Side-chain preferences of a minibinder designed against EsiB

The target was the secretory immunoglobulin A-binding protein EsiB from Desulfovibrio.

Target sequence: MRGTVVCLAVISGFLGTAGPSACLCAASVPARDSVSFASMDPMRNAPGWGAGLAANSPVCSAKSCNSMEQIYEQAQHGDAESQLWLARQYESGSRGLCKDDPLAVIWFKKAAEADRAEAQFALGMRCFFGLGVAQNLEQAVLLLHKAAQQGHAEAQYRLAGCLEDGLGVNADKAAAVYWYSKSAALGYPQAQNMLGILCSKGIGMPRDAHAAANWFLRAAVQGYATAQYNLARSYETGDGLDNDREKALYWYGKAARQGDADAQARLDAF

Starting binder sequence: ESLPIIQYVLDQFPYIKNEAEARRFALALFAELSREGEYDHLSPDAAERRKVRFIEFVLYWFDFWQRSQ

Predicted complex (target, then binder):
């Protein structure tokens, strides 16, 4: 606990000193005659369409886009999807907006107050690291818990880690196992891998090497390198699976191509 | 003192080209911290889980840093 807390605290303090915002935005958005609400979709971050000006914020050389004006209007009137989308654009400095962590946080807060799990998660991670806000682990856990209760799988995974290590909350291993399990059931591969580890060792649940290998497989087929390594180990040692060196080499290879140095070391030893 | 860890990580991110390199970096960093005794208070099983979360932490931070460029 001490080492993790010290490491995170140092990282958080440093991340809070993000470089100066070099915003060159100059003008109110000129109107465009076409309206496209496709830009309202958070998944719509593909390149290739013109950036618009925010209604009350200057943006760099943006061609007018009615959809940008509409997004800003909707966000100002409480539309949580528009608020979350704007927060993401200020976070990255995309769509003609200058990167602005404090503005990103303002829009994340509004969307989180509107009970959007993704905004609660994003703001929770910023509180955890002190990105655009002062670090506050207790506030981070509260936000992660709200998102986790709504079925946000990554928030459930992150909350479980906080409960395991006592970060911003009293350590509680049983609660950690509960949230890892919820996240794994939703298909989050990091949680599936963690549940596999817990199951393989009988930590917080009965030991079952076969069930553990199945959790590793679920995460491995999603491309999660650590689970590919663990699945390969199960095949190499015959723990939970019949020993199969050919399958072990296959999965070690996949993990190694993703930079898993432990998997590469196993390959080299073959 | 933990101060140099943050600066060391930030100094390395510009030279890391992709997620695979970030993972290798995170694994090496965890191994170095382990050799320095940072995780000596943990059982081997707890250290294994800490390693997994540490790697995911570094990967999250690298992805965030990369998008901020």
């Amino acid at each position: 606990m001490r080492g993790t807390v010290v490491c995170l605290a140092v990282i958080s303090g440093f991340l809070g000193t993000a470089g100066p915002s070099a915003c060159l935005c100059a003008a109110s958005v000129p109107a465009r005659d076409s309206v496209s609400f496709a830009s309202m979709d958070p998944m719509r971050n593909a390149p290739g369409w013109g950036a618009g000006l925010a209604a009350n914020s200057p943006v760099c050389s943006a061609k007018s886009c009615n959809s940008m004006e509409q997004i800003y209007e909707q966000a100002q009137h409480g539309d949580a999807e528009s608020q979350l989308w704007l927060a993401r654009q200020y976070e990255s400095g995309s769509r003609g907006l200058c990167k602005d962590d404090p503005l990103a946080v303002i829009w994340f807060k509004k969307a989180a107050e509107a009970d959007r799990a993704e905004a609660q998660f994003a703001l929770g991670m910023r509180c955890f690291f002190g990105l655009g806000v002062a670090q506050n682990l207790e506030q981070a856990v509260l936000l992660l818990h709200k998102a986790a209760q709504q079925g946000h799988a990554e928030a459930q995974y992150r909350l479980a880690g906080c409960l395991e290590d006592g970060l911003g909350v009293n350590a509680d291993k049983a609660a950690a196992v509960y949230w890892y399990s919820k996240s794994a059931a939703l298909g989050y591969p990091q949680a599936q891998n963690m549940l596999g580890i817990l199951c393989s060792k009988g930590i917080g649940m009965p030991r079952d090497a076969h069930a553990a290998a199945n959790w590793f497989l679920r995460a491995a087929v999603q491309g999660y390198a650590t689970a590919q390594y663990n699945l390969a180990r199960s095949y190499e040692t015959g723990d939970g699976l019949d020993n199969d060196r050919e399958k072990a080499l296959y999965w070690y290879g996949k993990a190694a191509r993703q930079g898993d140095a432990d998997a590469q070391a196993r390959l080299d030893a073959f | 003192e933990s101060l140099p860890i943050i600066q060391y990580v930030l100094d390395q991110f510009p030279y890391i080209k992709n997620e695979a390199e970030a993972r290798r970096f995170a694994l090496a960093l965890f191994a170095e911290l382990s050799r320095e005794g940072e995780y000596d208070h943990l059982s081997p099983d707890a250290a294994e889980r800490r390693k997994v979360r540490f790697i995911e932490f570094v990967l999250y931070w690298f992805d965030f840093w990369q998008r901020s460029q």

All structures and effects described here were computed by comparing predicted complexes, and none was measured.

The first mutant, Arg53→Gly, removed a side chain in the binder's third helix that formed salt bridges with target Glu164 and Asp165 and a hydrogen bond to Tyr180. In the prediction, it behaved as a severely compromised binder, and the starting design remained the parent sequence. The mutant could not be placed reliably on the target, probably because glycine left this acidic patch without a partner and may also have loosened the helix.

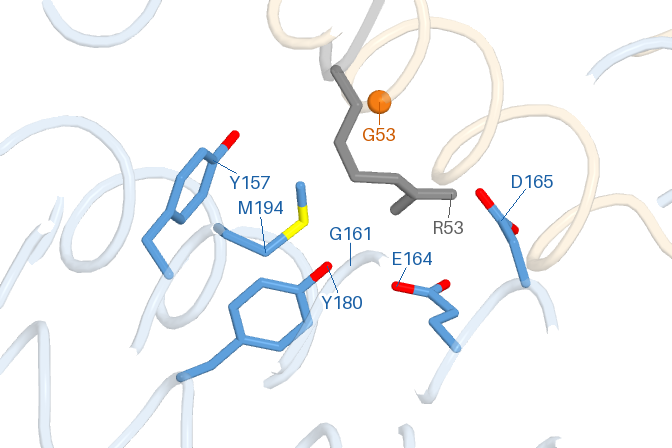
Arg53→Gly laid onto the parent pose near target Glu164, Asp165 and Tyr180, with the old side chain gray, the new residue orange and target residues blue. Only one of the repeated predictions is pictured each time, with dashes for its possible hydrogen bonds; the text goes by what most predictions agree on, which may be fewer bonds.

Ile6→Phe, Ala20→Val and Arg23→Met were made together. In the first helix, Ile6 had touched target Val10, Ile11 and Phe14; in the second, Ala20 had met target Gln258, and Arg23 target Ala225, Gly259 and Asp260. The combination greatly weakened predicted binding and was discarded. No dependable binding mode emerged, and although the added bulk at positions 6 and 20 may have crowded the interface, no single mutation could be blamed.

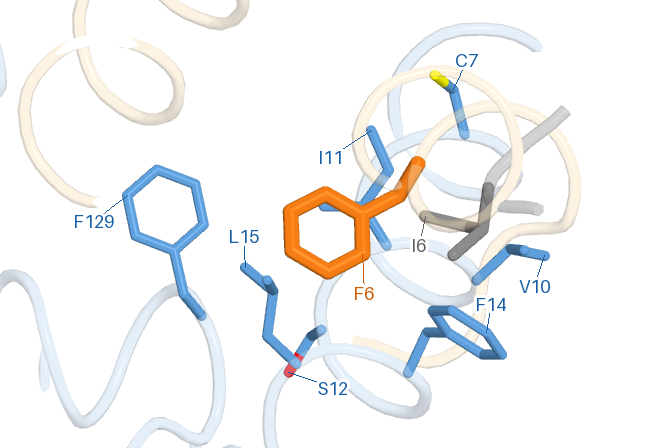
Ile6→Phe laid onto the parent pose near target Val10, Ile11 and Phe14.

Glu48→Met, Val52→Glu and Glu56→Arg altered the third helix. Glu48 had grazed target Ile197, Lys201 and Arg233, Val52 had rested against target Met194, and Glu56 had touched target Gln190 and hydrogen-bonded to Tyr224. As modelled, this mutant looked like a large step backward and was dropped. The binder sat differently, with Arg56 pairing with target Glu164, Glu52 brushing target Lys201, and Met48 finding no lasting partner. The rearranged charges plausibly no longer matched the original site.

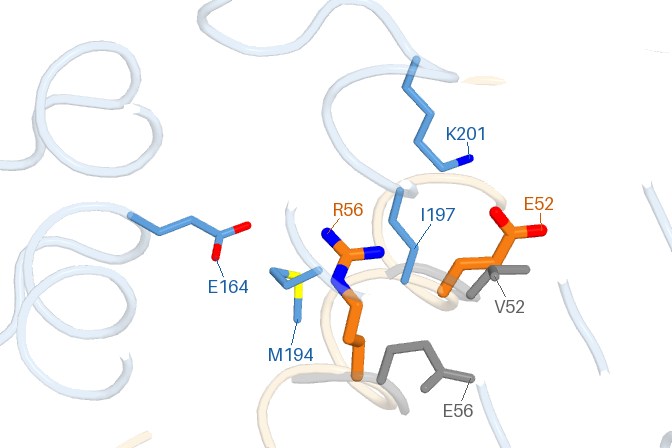
Glu56→Arg and Val52→Glu near target Glu164, Met194 and Lys201, with the parent laid onto the new pose.

The next mutant combined Leu3→His, Arg23→Leu and Arg67→Phe, one in each helix. Of the old residues, only Arg23 had consistently touched the target, at Ala225, Gly259 and Asp260. Interaction was predicted to be strongly disfavoured, so the parent sequence was kept. With no trustworthy complex to inspect, the loss could not be traced to Arg23 or to either accompanying change.

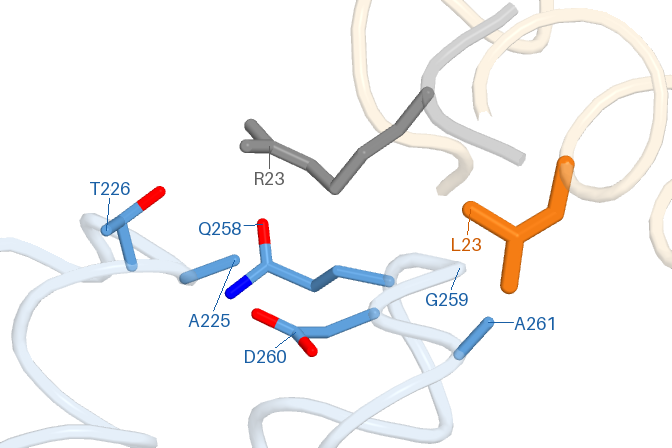
Arg23→Leu laid onto the parent pose near target Ala225, Gly259 and Asp260.

Arg50→Tyr, Lys51→Asn and Glu56→Lys replaced charged residues of the third helix. Arg50 had paired with target Asp165 and Lys51 with target Asp262, while Glu56 had hydrogen-bonded to target Tyr224. In the presence of these mutations, modelled binding appeared sharply diminished, and they were not retained. The binder adopted another pose in which none of the new residues held a contact, suggesting that too many polar interactions had been removed at once.

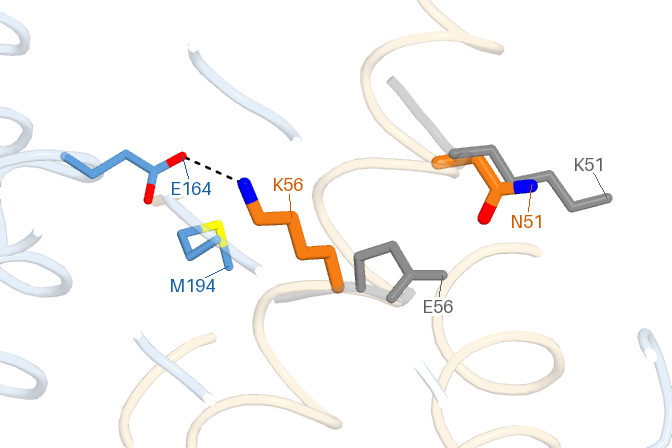
Glu56→Lys and Lys51→Asn with target Glu164 and Met194, the parent laid onto the new pose.

Tyr60→Arg exchanged a third-helix ring that lay against target Met125 and Phe129. With this mutation, the design ranked far below the parent sequence as a predicted binder and was rejected. Its position on the target was uncertain. A flexible, charged side chain probably suited this nonpolar patch poorly, particularly with target Arg158 nearby.

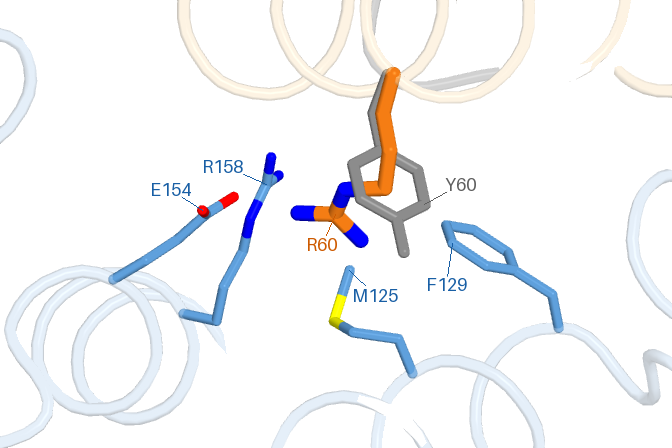
Tyr60→Arg laid onto the parent pose near target Met125, Phe129 and Arg158.

Leu27→His changed a second-helix residue in contact with target Asp260 and Ala261. The mutant behaved as an improved binder in the prediction and became the parent sequence. His27 touched the same residues in a shifted pose. A polar ring may be a better neighbour for aspartate than leucine is, although the contacts alone did not explain the gain.

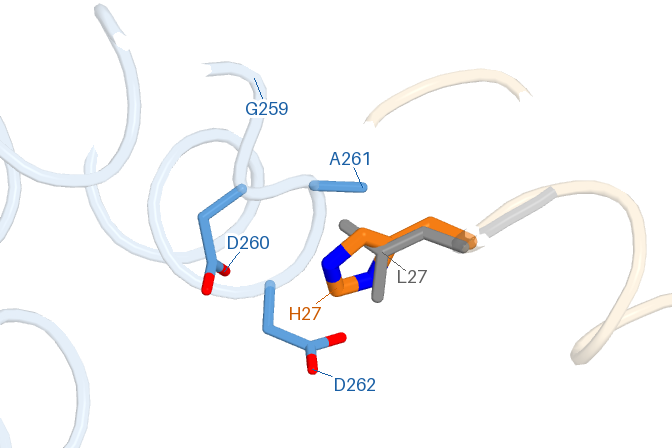
Leu27→His beside target Asp260 and Ala261.

His41→Ile fell in the loop before the third helix, where histidine had made no persistent target contact. The mutation greatly weakened computed binding and was set aside. The complex was no longer predicted with confidence. Lost contacts could not account for this, though a β-branched residue may have disturbed the loop's conformation.

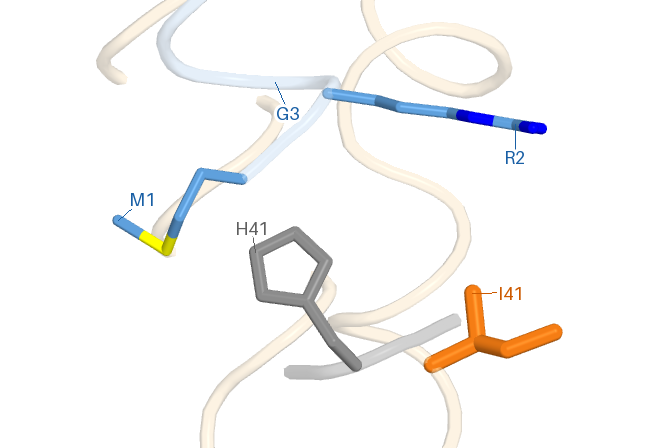
His41→Ile laid onto the parent pose near target Met1, Arg2 and Gly3.

Arg53→Asn replaced the arginine that still bridged target Glu164 and Asp165 and hydrogen-bonded to Tyr180. The modelled mutant looked like a major step backward, and arginine stayed. No reliable arrangement of the chains was found. Since polar asparagine fared as glycine had, the site probably required the reach and positive charge of arginine.

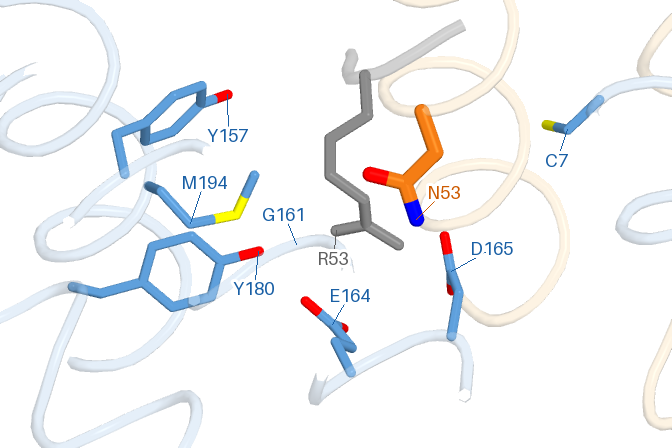
Arg53→Asn laid onto the parent pose near target Glu164, Asp165 and Tyr180.

Glu56→Met removed a carboxylate that now hydrogen-bonded to target Tyr157 and Tyr224 and lay beside Gln190. Interaction with the target was predicted to be disfavoured, and the mutation was not kept. In a different pose, Met56 settled against target Met194 and Ile197. The tyrosine hydroxyls apparently needed a hydrogen-bonding partner, a role that methionine fills poorly.

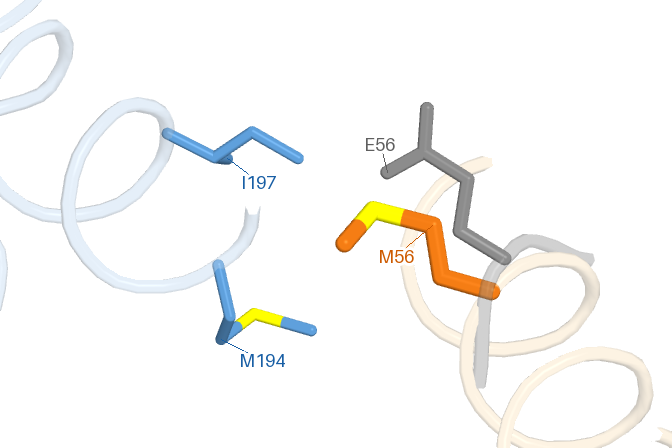
Glu56→Met near target Met194 and Ile197, with the parent laid onto the new pose.

Glu19→Ser shortened a second-helix residue that only skimmed target Gln258. In its presence, predicted binding appeared greatly diminished, and the parent sequence stood. The binder had no well-defined placement. So marginal a contact did not explain the loss, which may instead have reflected serine's weaker tendency to form helices.

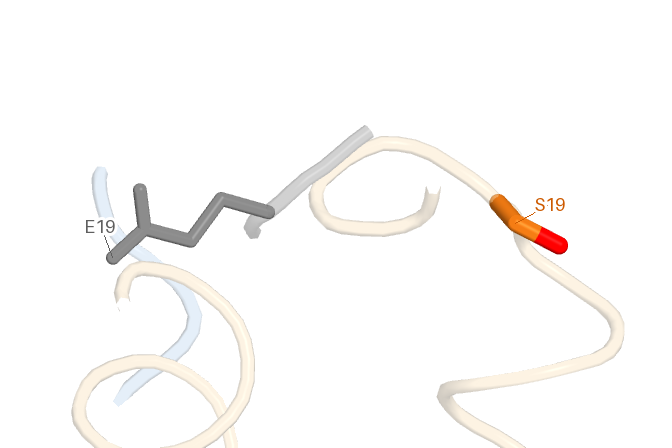
Glu19→Ser laid onto the parent pose, with no target residue close enough to draw.

Trp61→Leu reduced a third-helix side chain that had leaned on target Phe14. The mutant ranked above the parent sequence in predicted binding and replaced it, carrying His27 along. As the pose shifted, binder Leu61 and Ile6 met target Phe129, binder Glu38 reached target Ser12, and binder Arg67 paired with target Glu91, although binder Glu56 lost target Tyr157. The smaller hydrophobic residue may have let the binder settle more comfortably around Phe129.

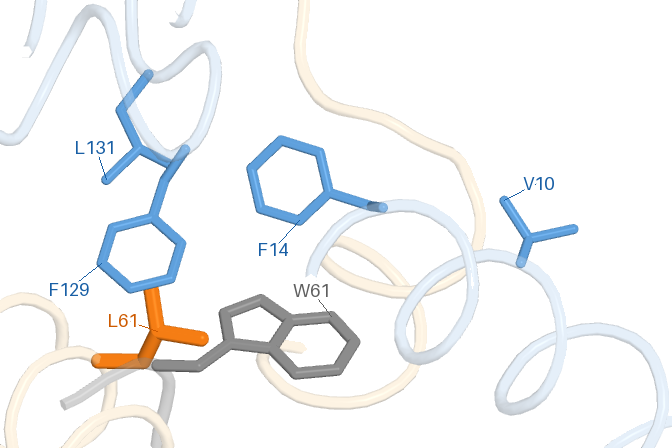
Trp61→Leu among target Phe14, Phe129 and Leu131.

Leu33→Phe enlarged a second-helix residue that touched target Leu8. The mutant behaved computationally as a binder equivalent to the parent sequence, which was retained. Phe33 reached target Ala9 as well as Leu8, but extra nonpolar contact with this segment seemed to add little.

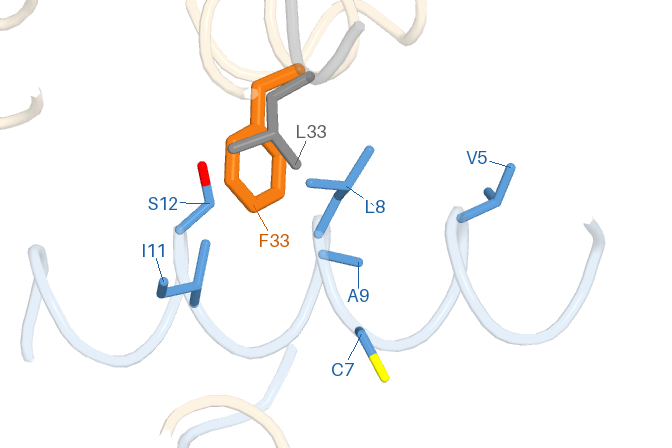
Leu33→Phe beside target Leu8 and Ala9.

Arg24→His altered a second-helix residue lying against target Gly259. It had no appreciable effect on predicted binding and was not adopted. The pose shifted, and His24 formed a backbone-to-backbone hydrogen bond with Gly259. Binder Arg23 gained target Gln258, while binder Ile5 and Leu33 lost contacts with target Leu8, Val10 and Ile11. These differences may have cancelled, or simply mattered little.

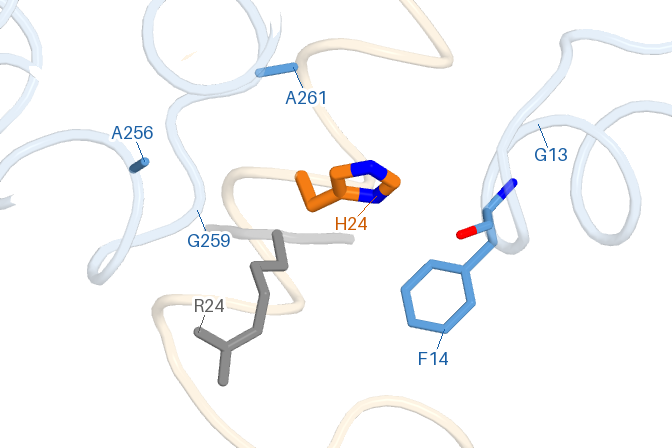
Arg24→His near target Gly259 and Ala261.

Glu1→Met, Glu56→Asp and Phe57→Asp were introduced together. The terminal Glu1 had shared a backbone hydrogen bond with target Val133, Glu56 had engaged target Gln190 and Tyr224, and Phe57 had lain against target Leu15, Phe128 and Phe129. In the prediction, the mutant looked like an improvement, and it became the parent sequence. Asp56 hydrogen-bonded to target Tyr157 and Tyr224, Asp57 formed a salt bridge with target Arg158 while still touching Phe129, and Met1 merely brushed target Gln135. Binder Arg23 and Leu61 gained target Gln258 and Leu131, respectively, as binder Ile5 and Leu33 lost contacts near the target's amino terminus. The new polar pairings offered a plausible explanation, but none of the mutations was tested alone.

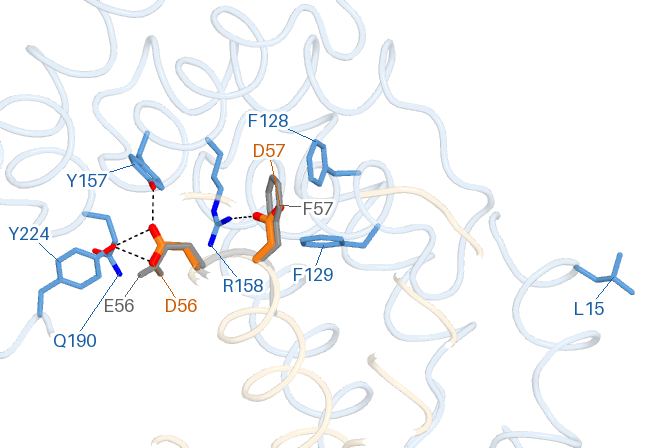
Glu56→Asp and Phe57→Asp among target Phe129, Tyr157, Arg158 and Tyr224.

Arg50→Asn replaced a third-helix residue salt-bridged to target Asp165. The interaction was predicted to be essentially unaffected, and the parent sequence was kept. Asn50 scarcely reached Asp165, so this bridge seemed dispensable, perhaps because binder Arg53 engaged the same carboxylate.

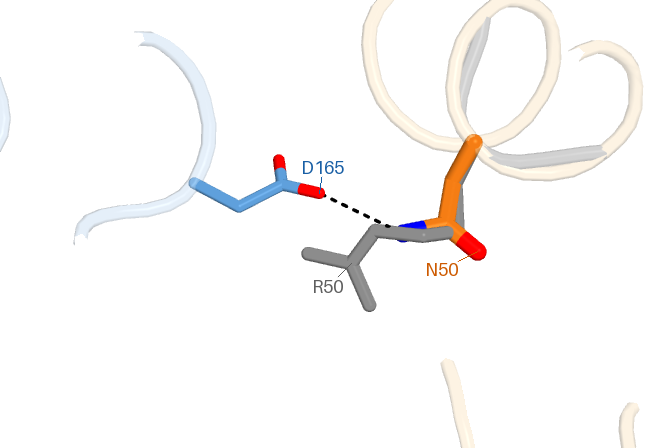
Arg50→Asn beside target Asp165.

Ile16→Val trimmed a residue in the loop after the first helix that had no stable target contact. In its presence, computed binding appeared unaffected, and it was not carried forward. Val16 likewise stayed clear of the target, as expected of a conservative change outside the interface.

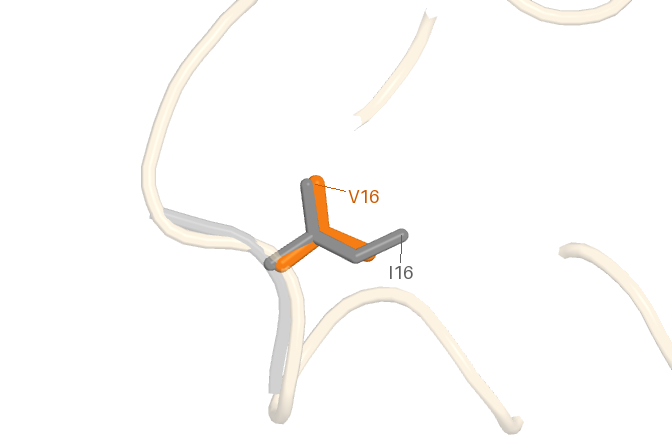
Ile16→Val, with no target residue close enough to draw.

Another mutant combined Arg23→Ala, Asp56→Asn and Tyr60→Phe. Arg23 had covered target Ala225 and Gln258 through Asp260, hydrogen-bonding to the Gln258 backbone. Asp56 had bonded to target Tyr157 and Tyr224, and Tyr60 had contacted target Phe121, Met125 and Phe129. The design ranked alongside the parent sequence in predicted binding and did not replace it. Ala23 kept only target Gly259, and binder Arg53 lost target Gly161, but Asn56 preserved the tyrosine hydrogen bonds and Phe60 the nonpolar contacts. Unless opposing effects cancelled, the long side chain at 23, the charge at 56 and the hydroxyl at 60 were probably all inessential.

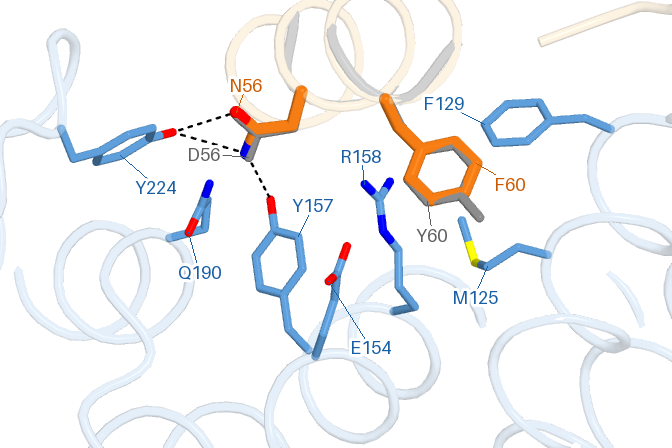
Tyr60→Phe and Asp56→Asn among target Met125, Phe129, Tyr157 and Tyr224.

The best design overall carried Glu1→Met, Leu27→His, Glu56→Asp, Phe57→Asp and Trp61→Leu. It ranked far above the starting design in predicted binding, and its interface was modelled with confidence.

Final binder sequence: MSLPIIQYVLDQFPYIKNEAEARRFAHALFAELSREGEYDHLSPDAAERRKVRFIDDVLYLFDFWQRSQ

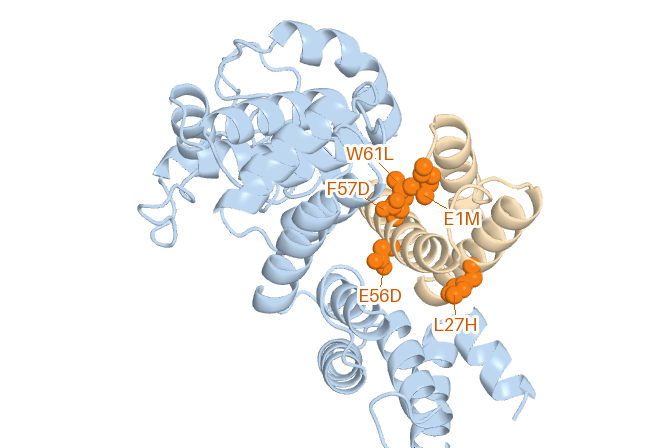
The final complex, with the target pale blue, the binder pale orange and side chains that differ from the start as orange spheres.

Taken together, the predictions favoured a binder whose third helix matched a mixed polar and nonpolar surface. They called for arginine at position 53, facing target Glu164, Asp165 and Tyr180, and a hydrogen-bonding residue such as aspartate or asparagine at 56, between target Tyr157 and Tyr224. Around target Phe129, they favoured an aromatic ring at 60 and leucine over tryptophan at 61. Aspartate at 57, opposite target Arg158, was supported only as part of a combination. On the second helix, histidine was preferred to leucine at 27, beside target Asp260. Binder Asp45, Glu48, Arg49 and Lys51 supplied further salt bridges, and Val52 and Phe64 further packing, although their individual contributions were untested.

The predictions disfavoured glycine or asparagine at 53, methionine at 56, arginine at 60, and both combinations that placed a positive charge at 56. Positions 16, 24, 33 and 50 tolerated the substitutions tried. Sparse contact was nevertheless no guarantee of tolerance, since serine in place of binder Glu19 and isoleucine in place of binder His41 each carried a large predicted cost.